Student: The target is a bacterial DUF2249 domain-containing protein, possibly just one domain of it. Its sequence is: MSAGGAGKPLEIFETIDARGWEPPQPMMRVLDTLERLPRGKKVIMLLHCEPRPLFRVLKNNSFDYRCRFVPDGHFEITIWHYADTLATSADLD

The starting binder is an antibody Fv: VH: QVQLVQSGAEVKKPGASVKVSCKASGYNFTQHGINWVRQAPGQGLEWMGEIFFLLRITYYDEKFQGRVTMTRDTSISTAYMELSRLRSDDTAVYYCARMPSEYDSGMDYWGQGTTVTVSS VL: DIQMTQSPSFLSASVGDRVTITCRASQSVYDEFAWYQQKPEKAPKRLIYKGSNLQSGVPSRFSGSGSGTEFTLTISSLQPEDFATYYCQQDEDLPITFGQGTKLEIK

The predicted pose of the binder on its target:
């Protein structure tokens, strides 16, 4: 495999807009989605709050993530299998 | 309104097992995890593990790995903690405590505690 | 593991005093942090969550401040019922860890 293939962004499996949802609905939805997440794909979730308890769960279940605060007042969380972290370096800023 | 009621005191010999129950009421049991915390006489609080509300996810402190099992029965809103191969330094009060929502922190409601005494 | 260190471990004070207890984390816990009060032979009771939010039903003389690695619990005017042991706790990372406790006694 050529070196040029290693930097391609992961495809989106699902986008979850959970802004305004009451807990625990955002966590229930994303964890359900992650049970179905194929290798080589990512999930994007939008929230109004930084979900640090979710980050704890992700780290302990072999997922990796990126959390970005978007200036219009929400958080964008991107989640993928930890095994794909080297393949996802192009998704990281 | 939210209430966690634990099973009664236990006296055990070294090498035995103990299973403590924690019955929840006043909230949707399936939407909150449960932590287990113990306190030896005159000592501080020691986290043992948690059972999460989804995916049957459990986490144990390394200190208890291989000796502790945390389970739940959602049909009767009850969580269980079983500790095996007991020794005298397992003498403590054992608490269950509710994990709050993902936008909260700590443990918002606690059971009354279950005293487990391990003596030869 | 994230170590939580309380200061002081023991405090003697009079009714009406202002009392301050600090807790330091060995690494940032952000605001994933709580304070508890425990009276003898009772379960702990959460006082403060997310660093500074007062639990419903807790008197307003209790307040919490801080984020990251340093947190403070303040009792603005000590009452007789406040003599207890106080614990800090982080749940940013596993294992969940508590401070060693601060025993507050009447002088």

What is the site like?

Tutor: Numbering runs sequentially along each chain, without an antibody scheme. The target offers nonpolar surface at loop residues P23, P24 and C49 and helical residues M27, M28 and L31. Its helices also carry acidic E35 and basic R52, R56 and K59. All structures and binding outcomes here are computed, not measured.

Student: Taking the start as the reference, our best design so far, what does heavy-chain L54->G + R56->G do?

Tutor: In CDR-H2, L54 rests against target M28 and L31, while heavy-chain R56 has no stable contact. This candidate is predicted to bind worse and is dropped. It has no reliable modelled pose, so I can only suggest that two glycines make the loop too flexible.

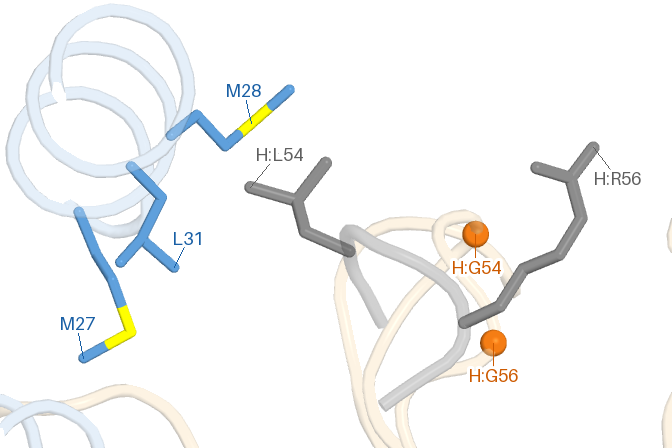
Heavy-chain L54->G + R56->G is overlaid on the reference pose near target M27, M28 and L31, with old side chains gray, new ones orange and target residues blue. Only one of the repeated predictions is pictured each time, with dashes for its possible hydrogen bonds; the text goes by what most predictions agree on, which may be fewer bonds.

Student: What about heavy-chain F53->L + light-chain E32->S?

Tutor: Heavy-chain F53 lies against target P24, M27 and M28, and light-chain E32 against target R52. Predicted affinity is about the same, so the reference stays. The leucine makes no lasting contact, and the serine only grazes R52. Heavy-chain L54 loses target L31, while heavy-chain E102 gains target P24, which may partly compensate.

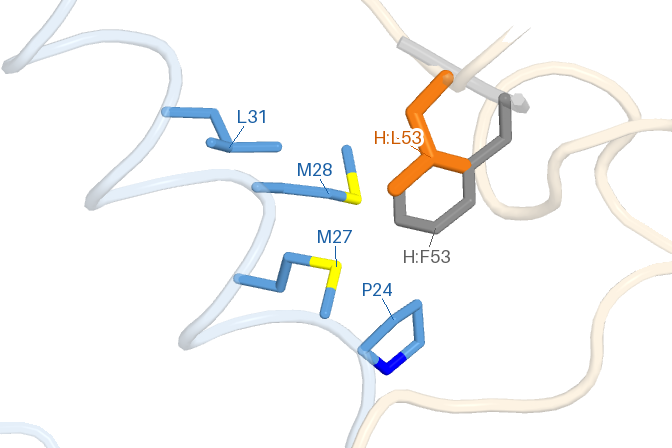
Heavy-chain F53->L is shown with target P24, M27, M28 and L31.

Student: And heavy-chain L54->Y + I57->K?

Tutor: L54 touches target M28 and L31, and I57, also in CDR-H2, just brushes target N61. The candidate is predicted to bind better and becomes the reference. The tyrosine contacts target L31 and hydrogen-bonds to the backbone of L31 and D32. The lysine forms a salt bridge with target E35, although heavy-chain E50 loses its bridge to target R56. Either new polar interaction could help, and this pair cannot separate them.

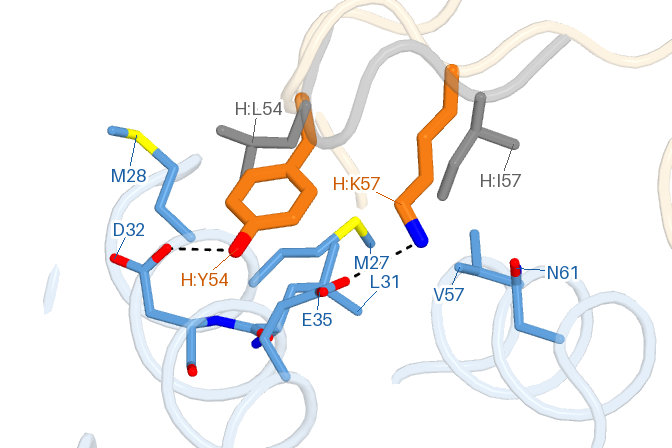
Heavy-chain L54->Y + I57->K is shown with target M28, L31, D32, E35 and N61.

Student: What happens with heavy-chain D104->E?

Tutor: This CDR-H3 aspartate only skims target P53. Predicted affinity is higher, and the substitution is carried forward. The glutamate has no steady partner, so its own contacts do not explain the gain. Heavy-chain E102 now meets target P53, so perhaps the longer side chain shifts the loop.

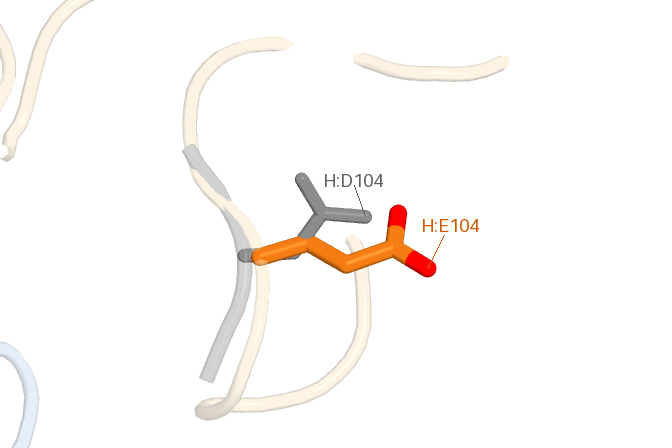
Heavy-chain D104->E is shown, with no target residue near enough to draw.

Student: How does heavy-chain P100->A + S101->N fare?

Tutor: In the same loop, P100 has no consistent contact and S101 sits against target P23. This candidate is predicted to bind better and takes over as the reference. The alanine makes no steady contact either, and the asparagine keeps P23. Heavy-chain Q31 and Y54 gain target M28, and heavy-chain L55 gains a backbone hydrogen bond with target E35, while heavy-chain F53 leaves target P24, M27 and M28. Removing proline's backbone constraint may let the loops settle differently, but the asparagine could also contribute.

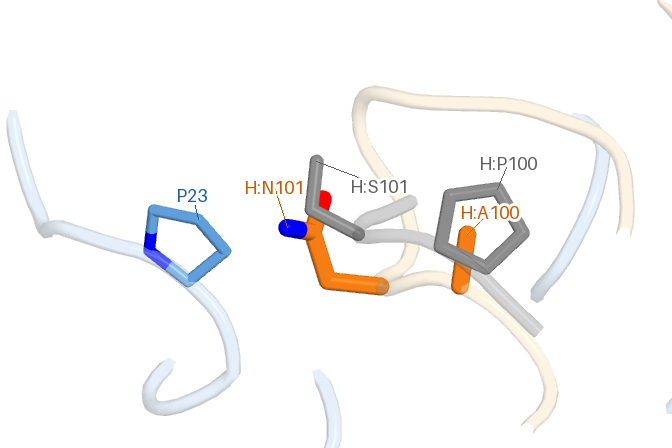
Heavy-chain P100->A + S101->N is shown with target P23.

Student: What does heavy-chain Y54->L do alone?

Tutor: The tyrosine now lies against target M28 and L31. Predicted affinity is essentially unchanged, and the reference keeps Y54. Leucine touches the same two residues, suggesting that the ring and hydroxyl add little in this setting.

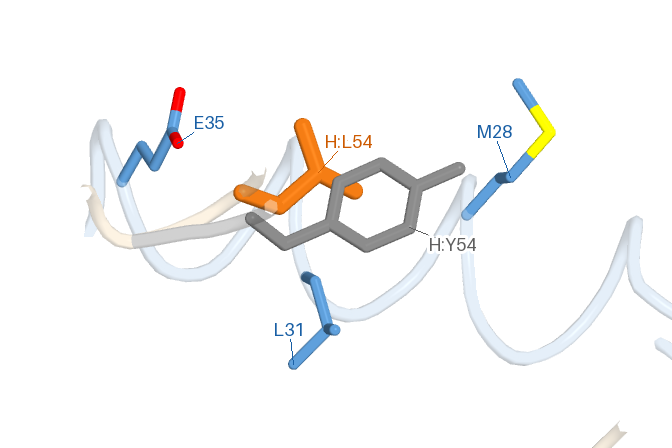
Heavy-chain Y54->L is shown with target M28, L31 and E35.

Student: And heavy-chain Y54->A?

Tutor: Starting from those same contacts with target M28 and L31, the candidate is predicted to bind about as well, so Y54 stays. Alanine retains only L31. Heavy-chain F53 regains target M27 and M28, and heavy-chain E102 picks up target P53, while heavy-chain Y59 loses target N60. Neighbours seem able to make up for a small side chain here.

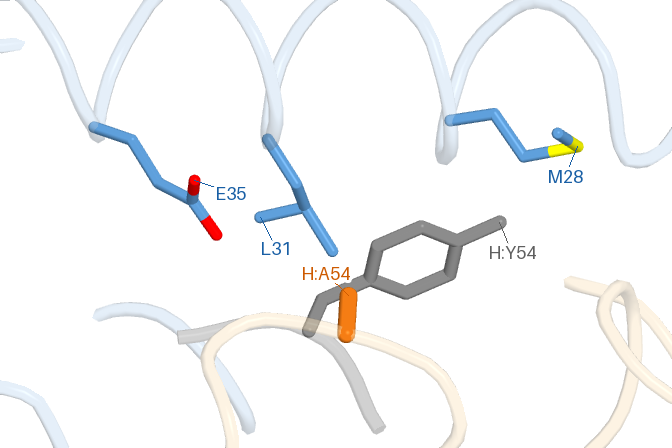
Heavy-chain Y54->A is shown with target M28, L31 and E35.

Student: What about heavy-chain M99->L + light-chain Y30->E?

Tutor: M99 in CDR-H3 grazes target R56, and Y30 in CDR-L1 leans on target R52. Predicted affinity is far lower, and the reference stands. Both new residues keep those contacts, but light-chain D91 loses its salt bridge to target R56, which pairs with heavy-chain E50 instead. Heavy-chain L55 loses its packing against target E35, and heavy-chain Y103 its hydrogen bond to the target W21 backbone. A broad ring may suit R52 better than another acid, though the leucine could be responsible too.

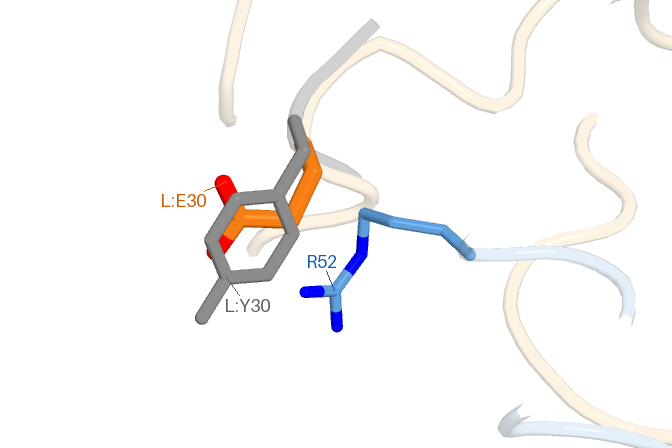
Light-chain Y30->E is shown with target R52.

Student: How about light-chain Y30->D + E92->W?

Tutor: Both old residues engage target R52, Y30 by packing and E92, in CDR-L3, through a salt bridge. The candidate is predicted to bind far worse and is set aside. No trustworthy pose emerges. Removing both the ring and the established charge partner of that arginine is a plausible cause.

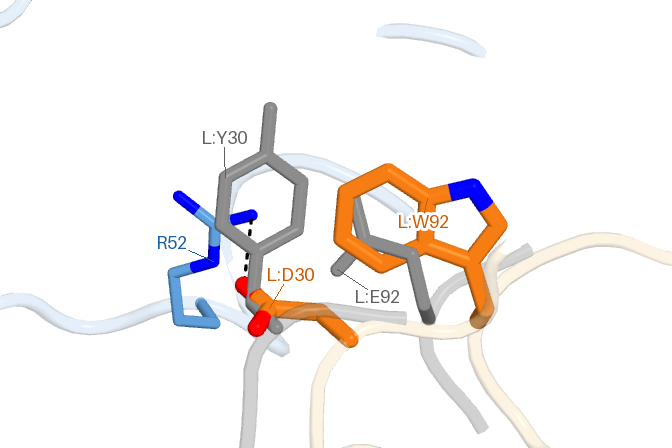
Light-chain Y30->D + E92->W is shown with target R52.

Student: And heavy-chain E102->L + light-chain E92->W?

Tutor: Heavy-chain E102 touches target P23, P24 and M27 and hydrogen-bonds to the M27 backbone, while light-chain E92 pairs with target R52. Predicted affinity is much lower, so neither substitution is kept. The pose is too uncertain to read contacts from. Neither replacement can reproduce a carboxylate's interactions, which may explain the drop, but their shares are unknown.

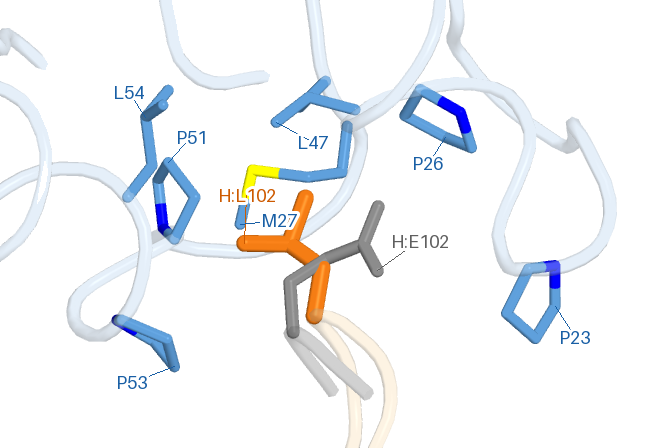
Heavy-chain E102->L is shown with target P23, P26, M27, P51 and P53.

Student: What does heavy-chain H32->Y + Y103->F do?

Tutor: H32 in CDR-H1 has no regular contact. Y103 in CDR-H3 sits against target P23, H48 and C49 and hydrogen-bonds to the target W21 backbone. This candidate is predicted to bind better and becomes the reference. The new tyrosine reaches target P24. The phenylalanine gives up the hydrogen bond but keeps the packing and adds target L47, while heavy-chain L55 loses packing against target E35. Better coverage of nonpolar surface is a likely reason, from either substitution or both.

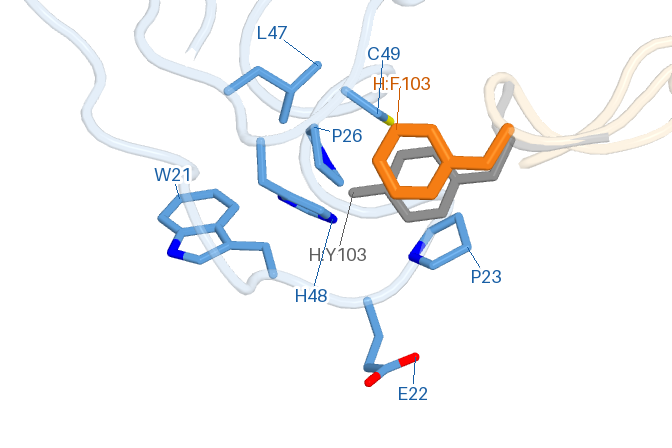
Heavy-chain Y103->F is shown with target W21, P23, L47, H48 and C49.

Student: What about heavy-chain Y32->G + F103->Y?

Tutor: Y32 covers target P24, and F103 meets target P23, L47, H48 and C49. Predicted affinity is far lower, leaving the reference in place. Glycine has no stable contact, and tyrosine keeps only P23 and C49. Heavy-chain L55 loses its hydrogen bond with target E35, heavy-chain K57 leaves target N61, and target R56 switches its salt bridge from light-chain D91 to heavy-chain E50. Reduced packing and a looser CDR-H1 may unsettle the wider interface.

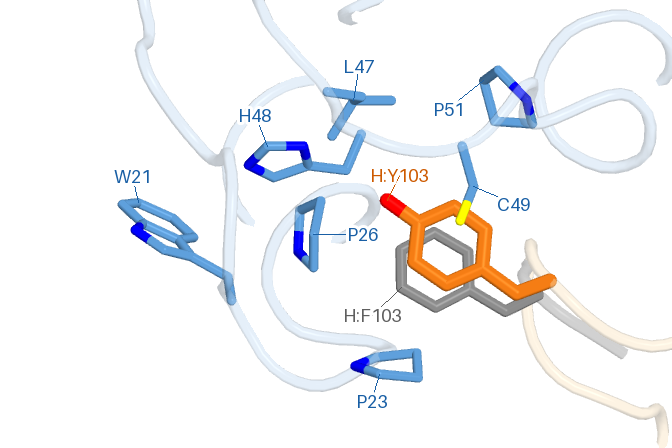
Heavy-chain F103->Y is shown with target P23, L47, H48, C49 and P51.

Student: And heavy-chain F103->Y + light-chain E92->D?

Tutor: The phenylalanine again starts against target P23, L47, H48 and C49, and the glutamate bridges to target R52. The candidate is predicted to bind worse and is not adopted. Tyrosine recovers the hydrogen bond to the target W21 backbone but loses L47, while aspartate keeps the salt bridge. The hydroxyl may cost more to bury than it repays, or the shorter acid may reach less comfortably.

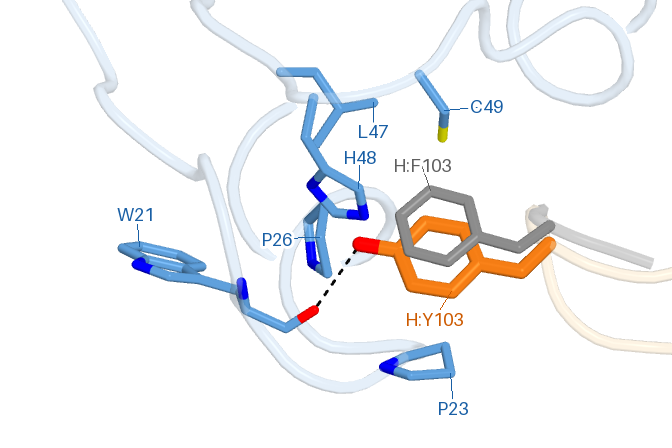
Heavy-chain F103->Y is shown with target W21, P23, L47, H48 and C49.

Student: What happens with light-chain E92->R?

Tutor: That replaces the salt-bridge partner of target R52. Predicted affinity is far lower, so E92 stays. The new arginine sits near target R52 and K59, both also positive. Light-chain E32 loses target P53, though heavy-chain L55 regains packing against target E35. This lone substitution ties the loss to one position, probably because attraction turns into repulsion.

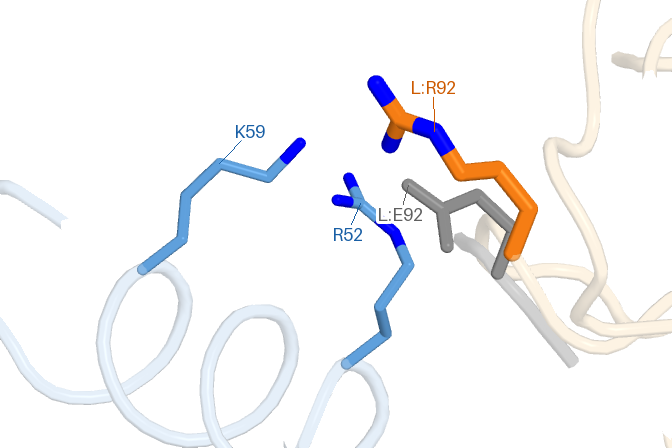
Light-chain E92->R is shown with target R52 and K59.

Student: How does heavy-chain E102->V + E104->D fare?

Tutor: E102 contacts target P23, P24 and M27, with its hydrogen bond to the M27 backbone, and E104 lightly brushes target P53 in this reference. The candidate is predicted to bind far worse and is discarded. Valine touches target M27 and P51 without the hydrogen bond, and aspartate still skims P53. Some packing appears elsewhere, but the hydrogen bond from heavy-chain L55 to target E35, the heavy-chain K57 contact with target N61 and the salt bridge from light-chain D91 to target R56 all disappear. Losing a polar anchor may matter, as may undoing the earlier favorable substitution at heavy-chain 104.

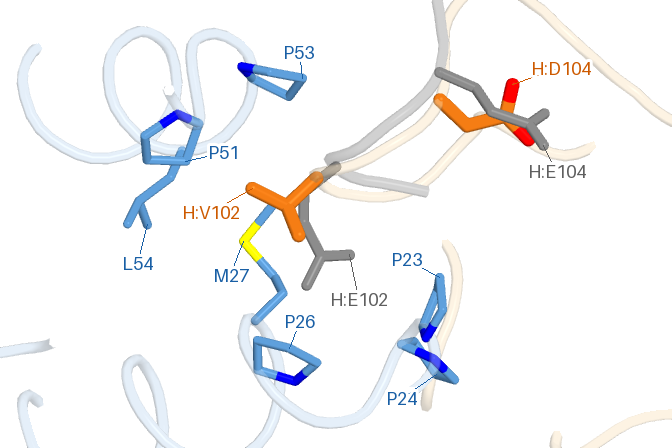
Heavy-chain E102->V + E104->D is shown with target P23, P24, M27, P51 and P53.

Student: Which design is best overall?

Tutor: The reference carrying heavy-chain H32->Y + L54->Y + I57->K + P100->A + S101->N + Y103->F + D104->E, with the light chain unchanged. It is predicted to bind far better than the start, with a confidently modelled interface. Its sequence is: VH: QVQLVQSGAEVKKPGASVKVSCKASGYNFTQYGINWVRQAPGQGLEWMGEIFFYLRKTYYDEKFQGRVTMTRDTSISTAYMELSRLRSDDTAVYYCARMANEFESGMDYWGQGTTVTVSS VL: DIQMTQSPSFLSASVGDRVTITCRASQSVYDEFAWYQQKPEKAPKRLIYKGSNLQSGVPSRFSGSGSGTEFTLTISSLQPEDFATYYCQQDEDLPITFGQGTKLEIK

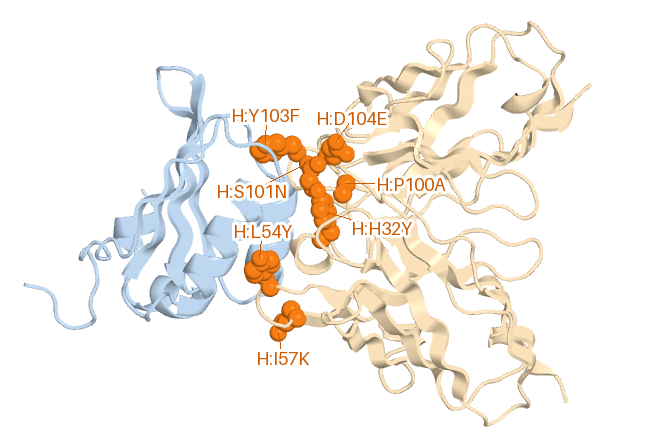
The whole complex shows the target in pale blue, the binder in pale orange and side chains that differ from the start as orange spheres.

Student: So what does this target want from a binder?

Tutor: The predictions favor acids facing its basic helical residues: light-chain E92 at target R52, light-chain D91 at target R56 and light-chain D93 at target K59, though only E92 is tested alone. They favor rings at heavy-chain 32 against target P24, at light-chain 30 against target R52, and at heavy-chain 103, preferably phenylalanine, against target P23 and L47 to C49. Heavy-chain E102 appears to supply a useful hydrogen bond to target M27. Those ring and E102 preferences all rest on paired substitutions, as does the case for heavy-chain K57, A100 and N101.

Glutamate is favored over aspartate at heavy-chain 104 despite little contact, while heavy-chain 54 accepts tyrosine, leucine or alanine. The predictions argue against a positive charge at light-chain 92 and, less directly, against tryptophan there, acids at light-chain 30, nonpolar replacements for heavy-chain E102, and glycines at heavy-chain 32, 54 and 56.